Client: The target is a DUF2577 domain-containing protein from Paenibacillaceae: MEEWSINMAKMFKERENKAPLEPTTGKVIGLLPNLRLSLGDEIILDDEDIIVSNRIYSLNLVVGDELILFPSANGQAYYVMDKVGG

The starting minibinder has 94 residues: SDIIRKQRSGGGISLEIERRDDGTLVIRMALPSSSRPLEIDLSRYSPARVAAIKARVRALKIAFRRIILDPDPEVRAEYEAFAEETFREIARLA

Co-folded model of the target and the binder:
Amino acid sequence: MEEWSINMAKMFKERENKAPLEPTTGKVIGLLPNLRLSLGDEIILDDEDIIVSNRIYSLNLVVGDELILFPSANGQAYYVMDKVGG
Amino acid sequence: SDIIRKQRSGGGISLEIERRDDGTLVIRMALPSSSRPLEIDLSRYSPARVAAIKARVRALKIAFRRIILDPDPEVRAEYEAFAEETFREIARLA
Repeated sequence: MEEWSINMAKMFKERENKAPLEPTTGKVIGLLPNLRLSLGDEIILDDEDIIVSNRIYSLNLVVGDELILFPSANGQAYYVMDKVGG
Repeated sequence: SDIIRKQRSGGGISLEIERRDDGTLVIRMALPSSSRPLEIDLSRYSPARVAAIKARVRALKIAFRRIILDPDPEVRAEYEAFAEETFREIARLA
């Protein structure tokens, strides 16, 4: 068992349990079907980083729309739930 | 083909991951100090080694989310150290 894999598993599991990331919003910067979101001005989320709810596919999204994001417990992905109202 | 770029006040931190049309994986990471980019021709390696490289790249992405988002500076520093170790691991594998 390589040391890197052990250290990674230990660190990620500990942080998942103690201080999960918080729900937030992401801004649409690339449209369906290859949805791309920005989290603040700092993080870009692509299809490897998101799990898109069925609700999203029924929306007529435009660049700049804000979507509600829930982080997964292990921090590996964000669930994309719905557009922010208004 | 995906580029992820992050910028913070007080100093540049960034992770950019590019898949070129020729299949080359380019990883550019900057944590307070810059590192030289890694250019990796994934076609040169066995599927098992490609998987190991990809797992470490995924771990870099996850670590950067914590570096940028976690409110605790001690946690951010811990993930910075992990990211540097992981980058060196990718370089060793390539």

What is the site like?

Consultant: The target offers a hydrophobic patch at Trp4, Met8, Met11 and Phe12, a loop bearing Arg15, a strand around Ile43, and acidic Asp46, Glu48 and Asp49. The binder meets these with two helices and its first strand. All structures and binding effects here are predictions and may be mistaken.

Client: With the start as our reference, what does I62Q do?

Consultant: It is predicted to diminish binding. Ile62, in the binder's first helix, rests against target Phe12 and Gln76. The glutamine design has no reliable placement, perhaps because a polar amide suits that aromatic neighbor poorly.

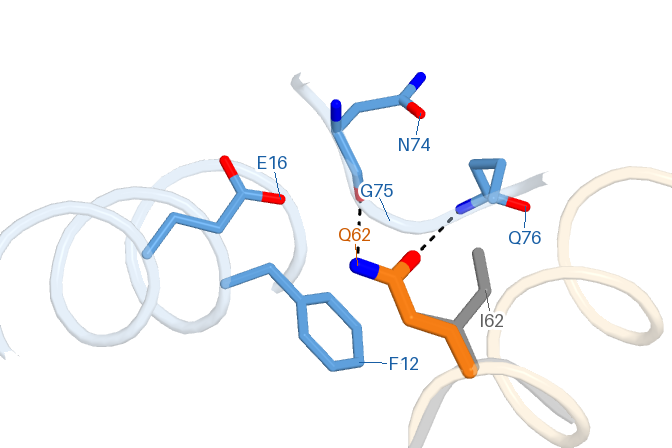
I62Q near target Phe12 and Gln76, with the old side chain gray, the new orange and target residues blue. Here and below, any dashes link polar atoms that lie close in one sampled model; some don't hold up in repeat predictions, and the text doesn't count them.

Client: And R65M?

Consultant: Predicted binding is reduced. This first-helix arginine touches target Ile43, forms a salt bridge with Asp49 and hydrogen-bonds to the Gly75 and Gln76 backbone. Methionine cannot replace those polar links, which may explain its uncertain pose.

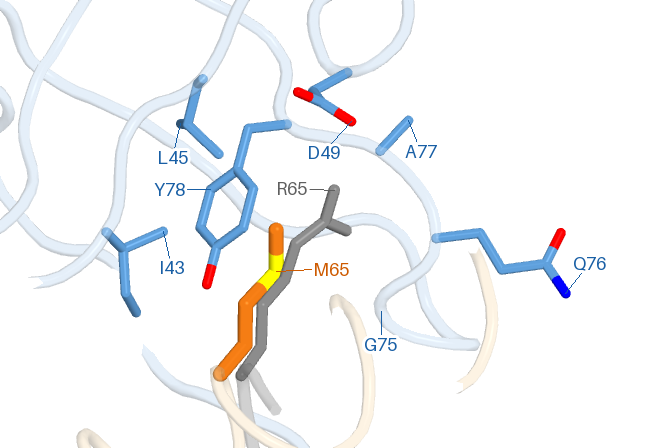
R65M near target Ile43, Asp49, Gly75 and Gln76.

Client: What about R65I?

Consultant: That design is also less likely to bind, by the model, and its position is unresolved. Both substitutions suggest that hydrophobic contact cannot stand in for arginine's charge and hydrogen bonds.

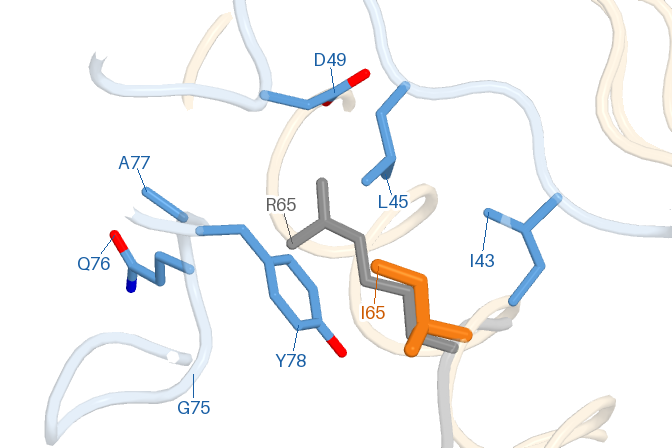
R65I near target Ile43, Asp49 and Gln76.

Client: K6F with E89W?

Consultant: The pair is predicted to diminish binding. The binder's strand residue Lys6 lies against target Glu42, and its second-helix Glu89 against target Trp4, near like-charged Glu2. The aromatic replacements yield no dependable pose, and their effects cannot be separated.

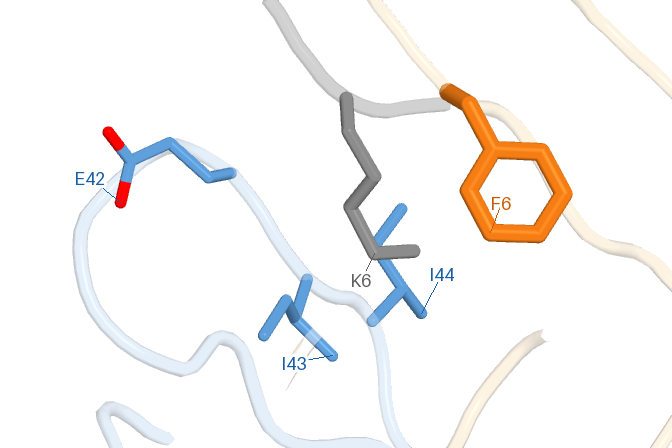
K6F overlaid on the earlier pose, near target Glu42 and Ile43.

Client: How does I68H fare?

Consultant: Predicted binding is reduced. The binder's first-helix Ile68 covers target Glu42 and Ile43. A flat, more polar histidine probably fits there less well, though its contacts are uncertain.

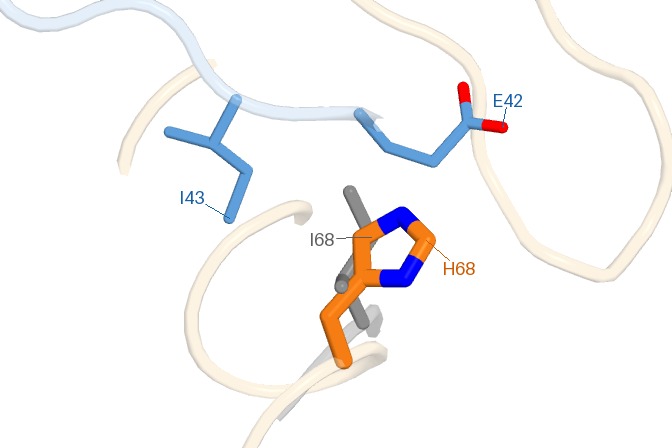
I68H beside target Glu42 and Ile43.

Client: Q7H with R56Y?

Consultant: Predicted binding is essentially unchanged, so the reference stays. Binder residue 7 goes from grazing target Glu42 to sharing a backbone hydrogen bond with it. At first-helix position 56, tyrosine gives up a salt bridge to target Glu2, keeps Trp4 contact, bonds to Trp4's backbone and reaches Met8. Gains and losses may cancel.

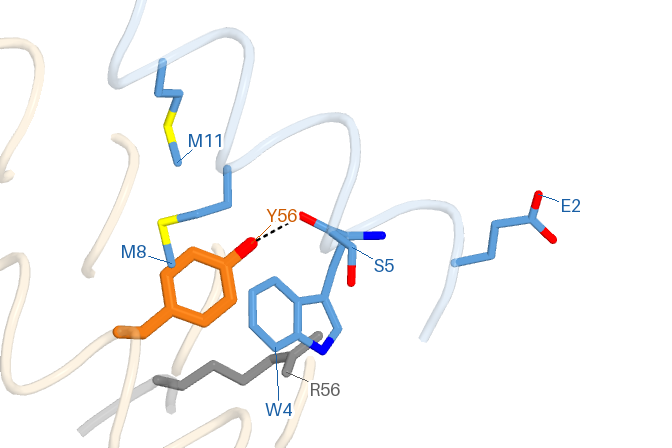
R56Y near target Glu2, Trp4 and Met8.

Client: What about D72S?

Consultant: It is predicted to diminish binding and leaves the pose uncertain. Binder Asp72 sits in a loop without steady target contact, so contacts don't explain this.

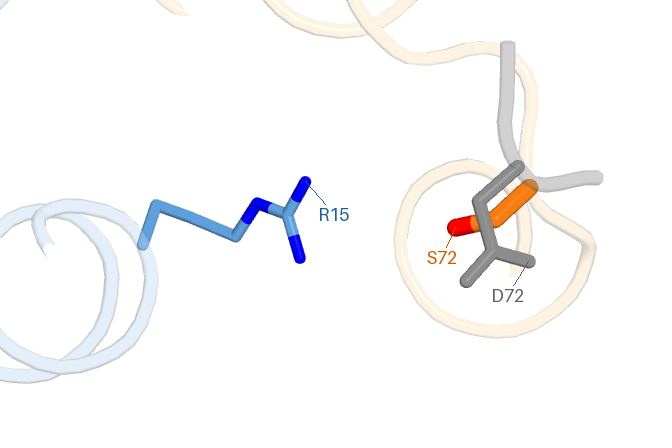
D72S with target Arg15.

Client: I3W with Q7A?

Consultant: Predicted binding stays about the same, and neither mutation is kept. Both strand residues only brush the target beforehand. Tryptophan finds no lasting partner, while alanine still skims target Glu42. Binder Asp2 loses its salt bridge to target Arg36, with no evident net cost.

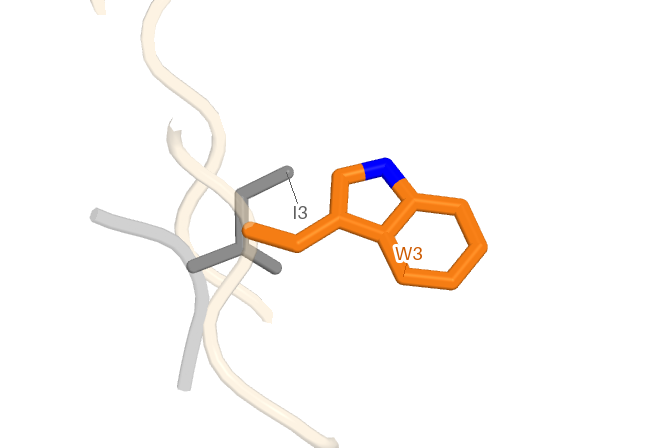
I3W, with no target residue close enough to draw.

Client: And V75E?

Consultant: It is predicted to boost binding and becomes the reference. The second-helix valine simply leans on target Arg15, whereas glutamate forms a salt bridge with it and contacts Lys18. Binder Glu78 also shifts from target Met11 to Arg15. Matching this positive loop with negative charge plausibly outweighs binder Arg66's lost hydrogen bond to the target's Arg15 backbone.

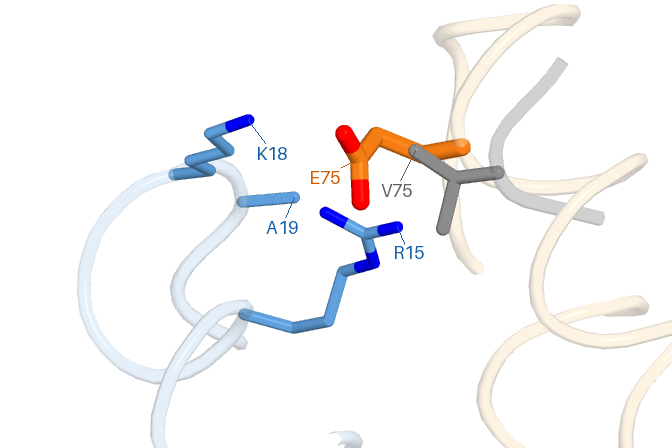
V75E near target Arg15 and Lys18.

Client: What does D70W do?

Consultant: This design is less likely to bind, by the model. The loop aspartate hardly reaches target Ala19, while tryptophan lies against Ala19 and Leu21. Binder Arg58 gains a salt bridge to target Asp49, but binder Glu78 leaves target Arg15. These contacts don't clearly explain the decline.

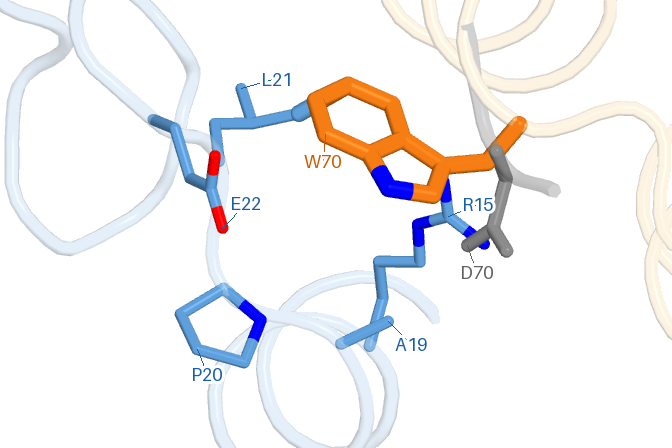
D70W near target Arg15, Ala19 and Leu21.

Client: R56V with K61H?

Consultant: Predicted binding is reduced, with no trustworthy pose. In the reference, binder Arg56 pairs with target Glu2, and binder Lys61 with target Asp46, Glu48 and Asp49. Losing positive charge opposite those acids is a likely cause, though neither mutation is isolated.

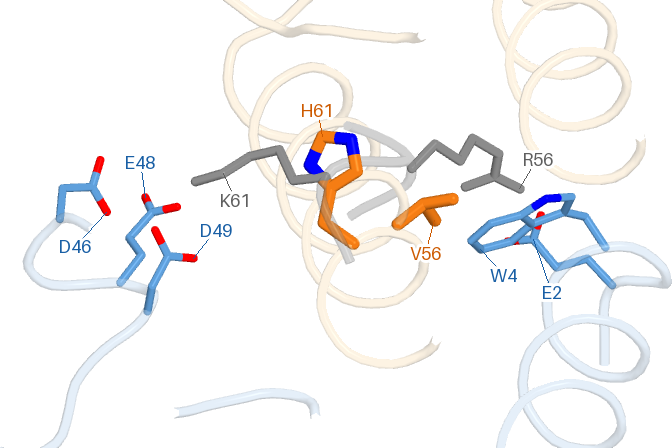
R56V and K61H overlaid on the earlier pose, near target Glu2, Trp4, Asp46, Glu48 and Asp49.

Client: D2V with R66N?

Consultant: They are predicted to diminish binding sharply. Binder Asp2 sits near like-charged target Asp46 and Glu48, while the first helix's Arg66 bonds to the target's Ala19 backbone and touches Leu21. Asparagine may be too short for that, but the pose is unsettled and either mutation could contribute.

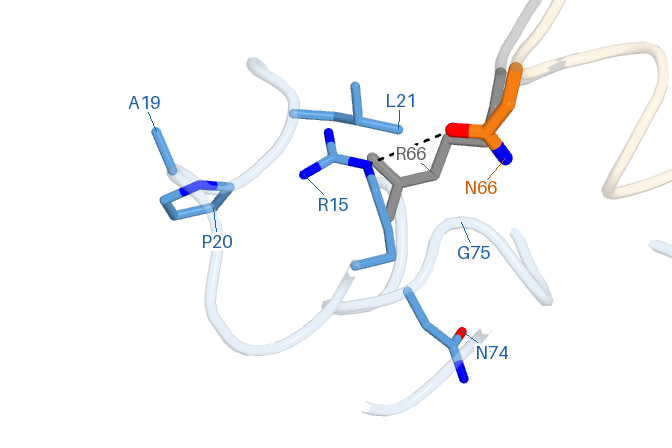
R66N near target Ala19 and Leu21.

Client: A59M with L69E?

Consultant: The design is far less likely to bind, by the model, and cannot be placed reliably. In the binder's first helix, Ala59 meets target Trp4, and Leu69 meets target Leu21 and Ile43. Methionine might crowd the first spot, or glutamate might bury a charge in the second.

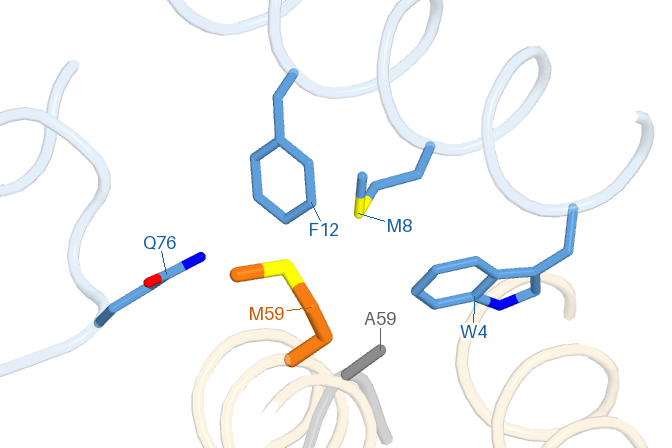
A59M near target Trp4, Met8 and Phe12.

Client: K6I with P71E?

Consultant: Predicted binding is greatly improved, and both join V75E in the reference. Where lysine lay against target Glu42, isoleucine meets hydrophobic Ile43. Binder Ile4 gains contact with target Ile44 and Asp46, and binder Arg5 forms a backbone hydrogen bond with target Ile44. Loop position 71, previously without steady contact, just grazes target Ala19. Closer strand pairing may explain the gain, but neither mutation can take sole credit.

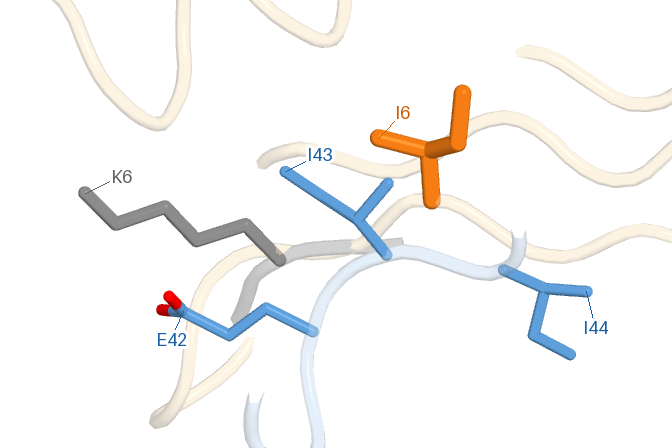
K6I near target Glu42, Ile43 and Ile44, with the old binder overlaid on the new pose.

Client: L69M with E78Q?

Consultant: Together they are predicted to diminish binding. Methionine retains leucine's contacts with target Leu21 and Ile43. Glutamine touches target Met11 and Arg15 but loses the salt bridge that glutamate now makes with Arg15. That loss may matter, as may methionine's different shape.

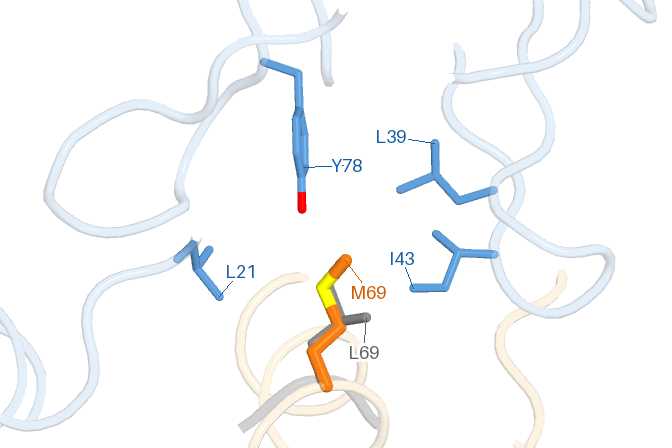
L69M near target Leu21 and Ile43.

Client: What does I68H do in this reference?

Consultant: Predicted binding is greatly reduced. Isoleucine still covers target Glu42 and Ile43, and histidine again leaves the pose in doubt, supporting a preference for an aliphatic side chain.

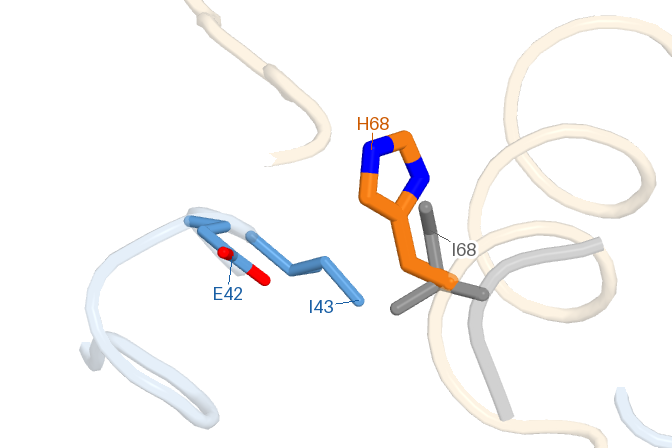
I68H beside target Glu42 and Ile43.

Client: And R56Y alone?

Consultant: It is predicted to diminish binding. Tyrosine touches target Trp4 and Met8 but forfeits the Glu2 salt bridge, this time without a backbone bond to Trp4. Binder Ala59 and Phe82 also lose target Trp4, and binder Tyr79 loses target Phe12. The earlier neutral outcome may have depended on Q7H or that background.

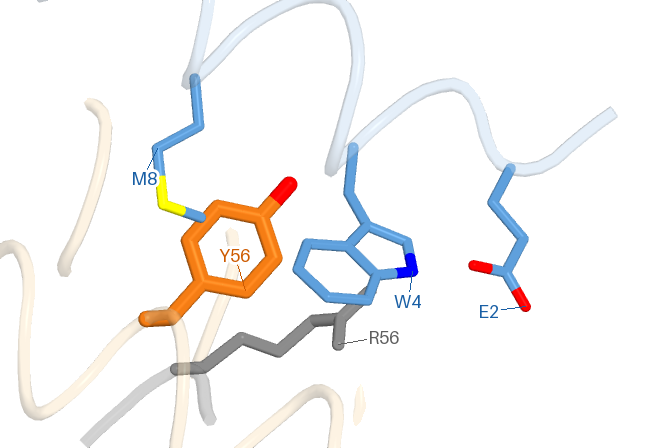
R56Y near target Glu2, Trp4 and Met8.

Client: Which design is best overall?

Consultant: The one carrying K6I, P71E and V75E, with predicted binding greatly improved over the start and a confidently modelled interface: SDIIRIQRSGGGISLEIERRDDGTLVIRMALPSSSRPLEIDLSRYSPARVAAIKARVRALKIAFRRIILDEDPEERAEYEAFAEETFREIARLA

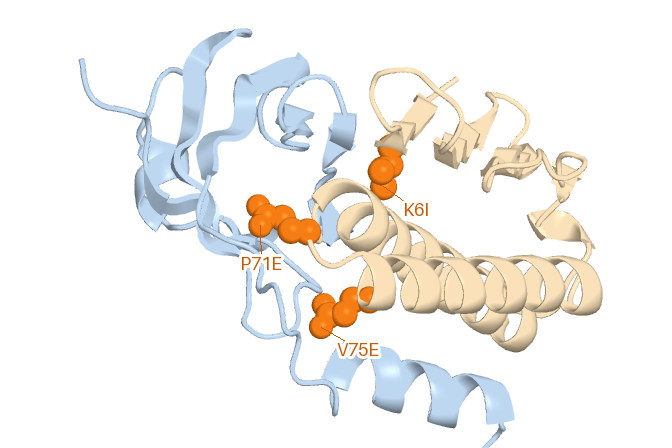
The final complex, target pale blue and binder pale orange, with K6I, P71E and V75E as orange spheres.

Client: So what does this target want?

Consultant: The predictions favor a binder strand paired with target Glu42 through Ile44, and aliphatic residues at binder positions 6, 68 and 69 around target Ile43. Binder Ile62, Tyr79 and Phe82 cover the hydrophobic patch, though the latter two are never varied.

They also favor matched charges: binder Arg56 facing target Glu2, binder Lys61 and Arg65 facing the acidic cluster, and binder Glu75 and Glu78 beside the target's Arg15 loop, whose backbone binder Arg66 reaches.

They disfavor polar replacements at binder positions 62 and 68, hydrophobic ones at 65, and bulky aromatics at 56 or 70 merely for extra contact. Even a loop residue without steady contacts, like binder Asp72, may be worth preserving.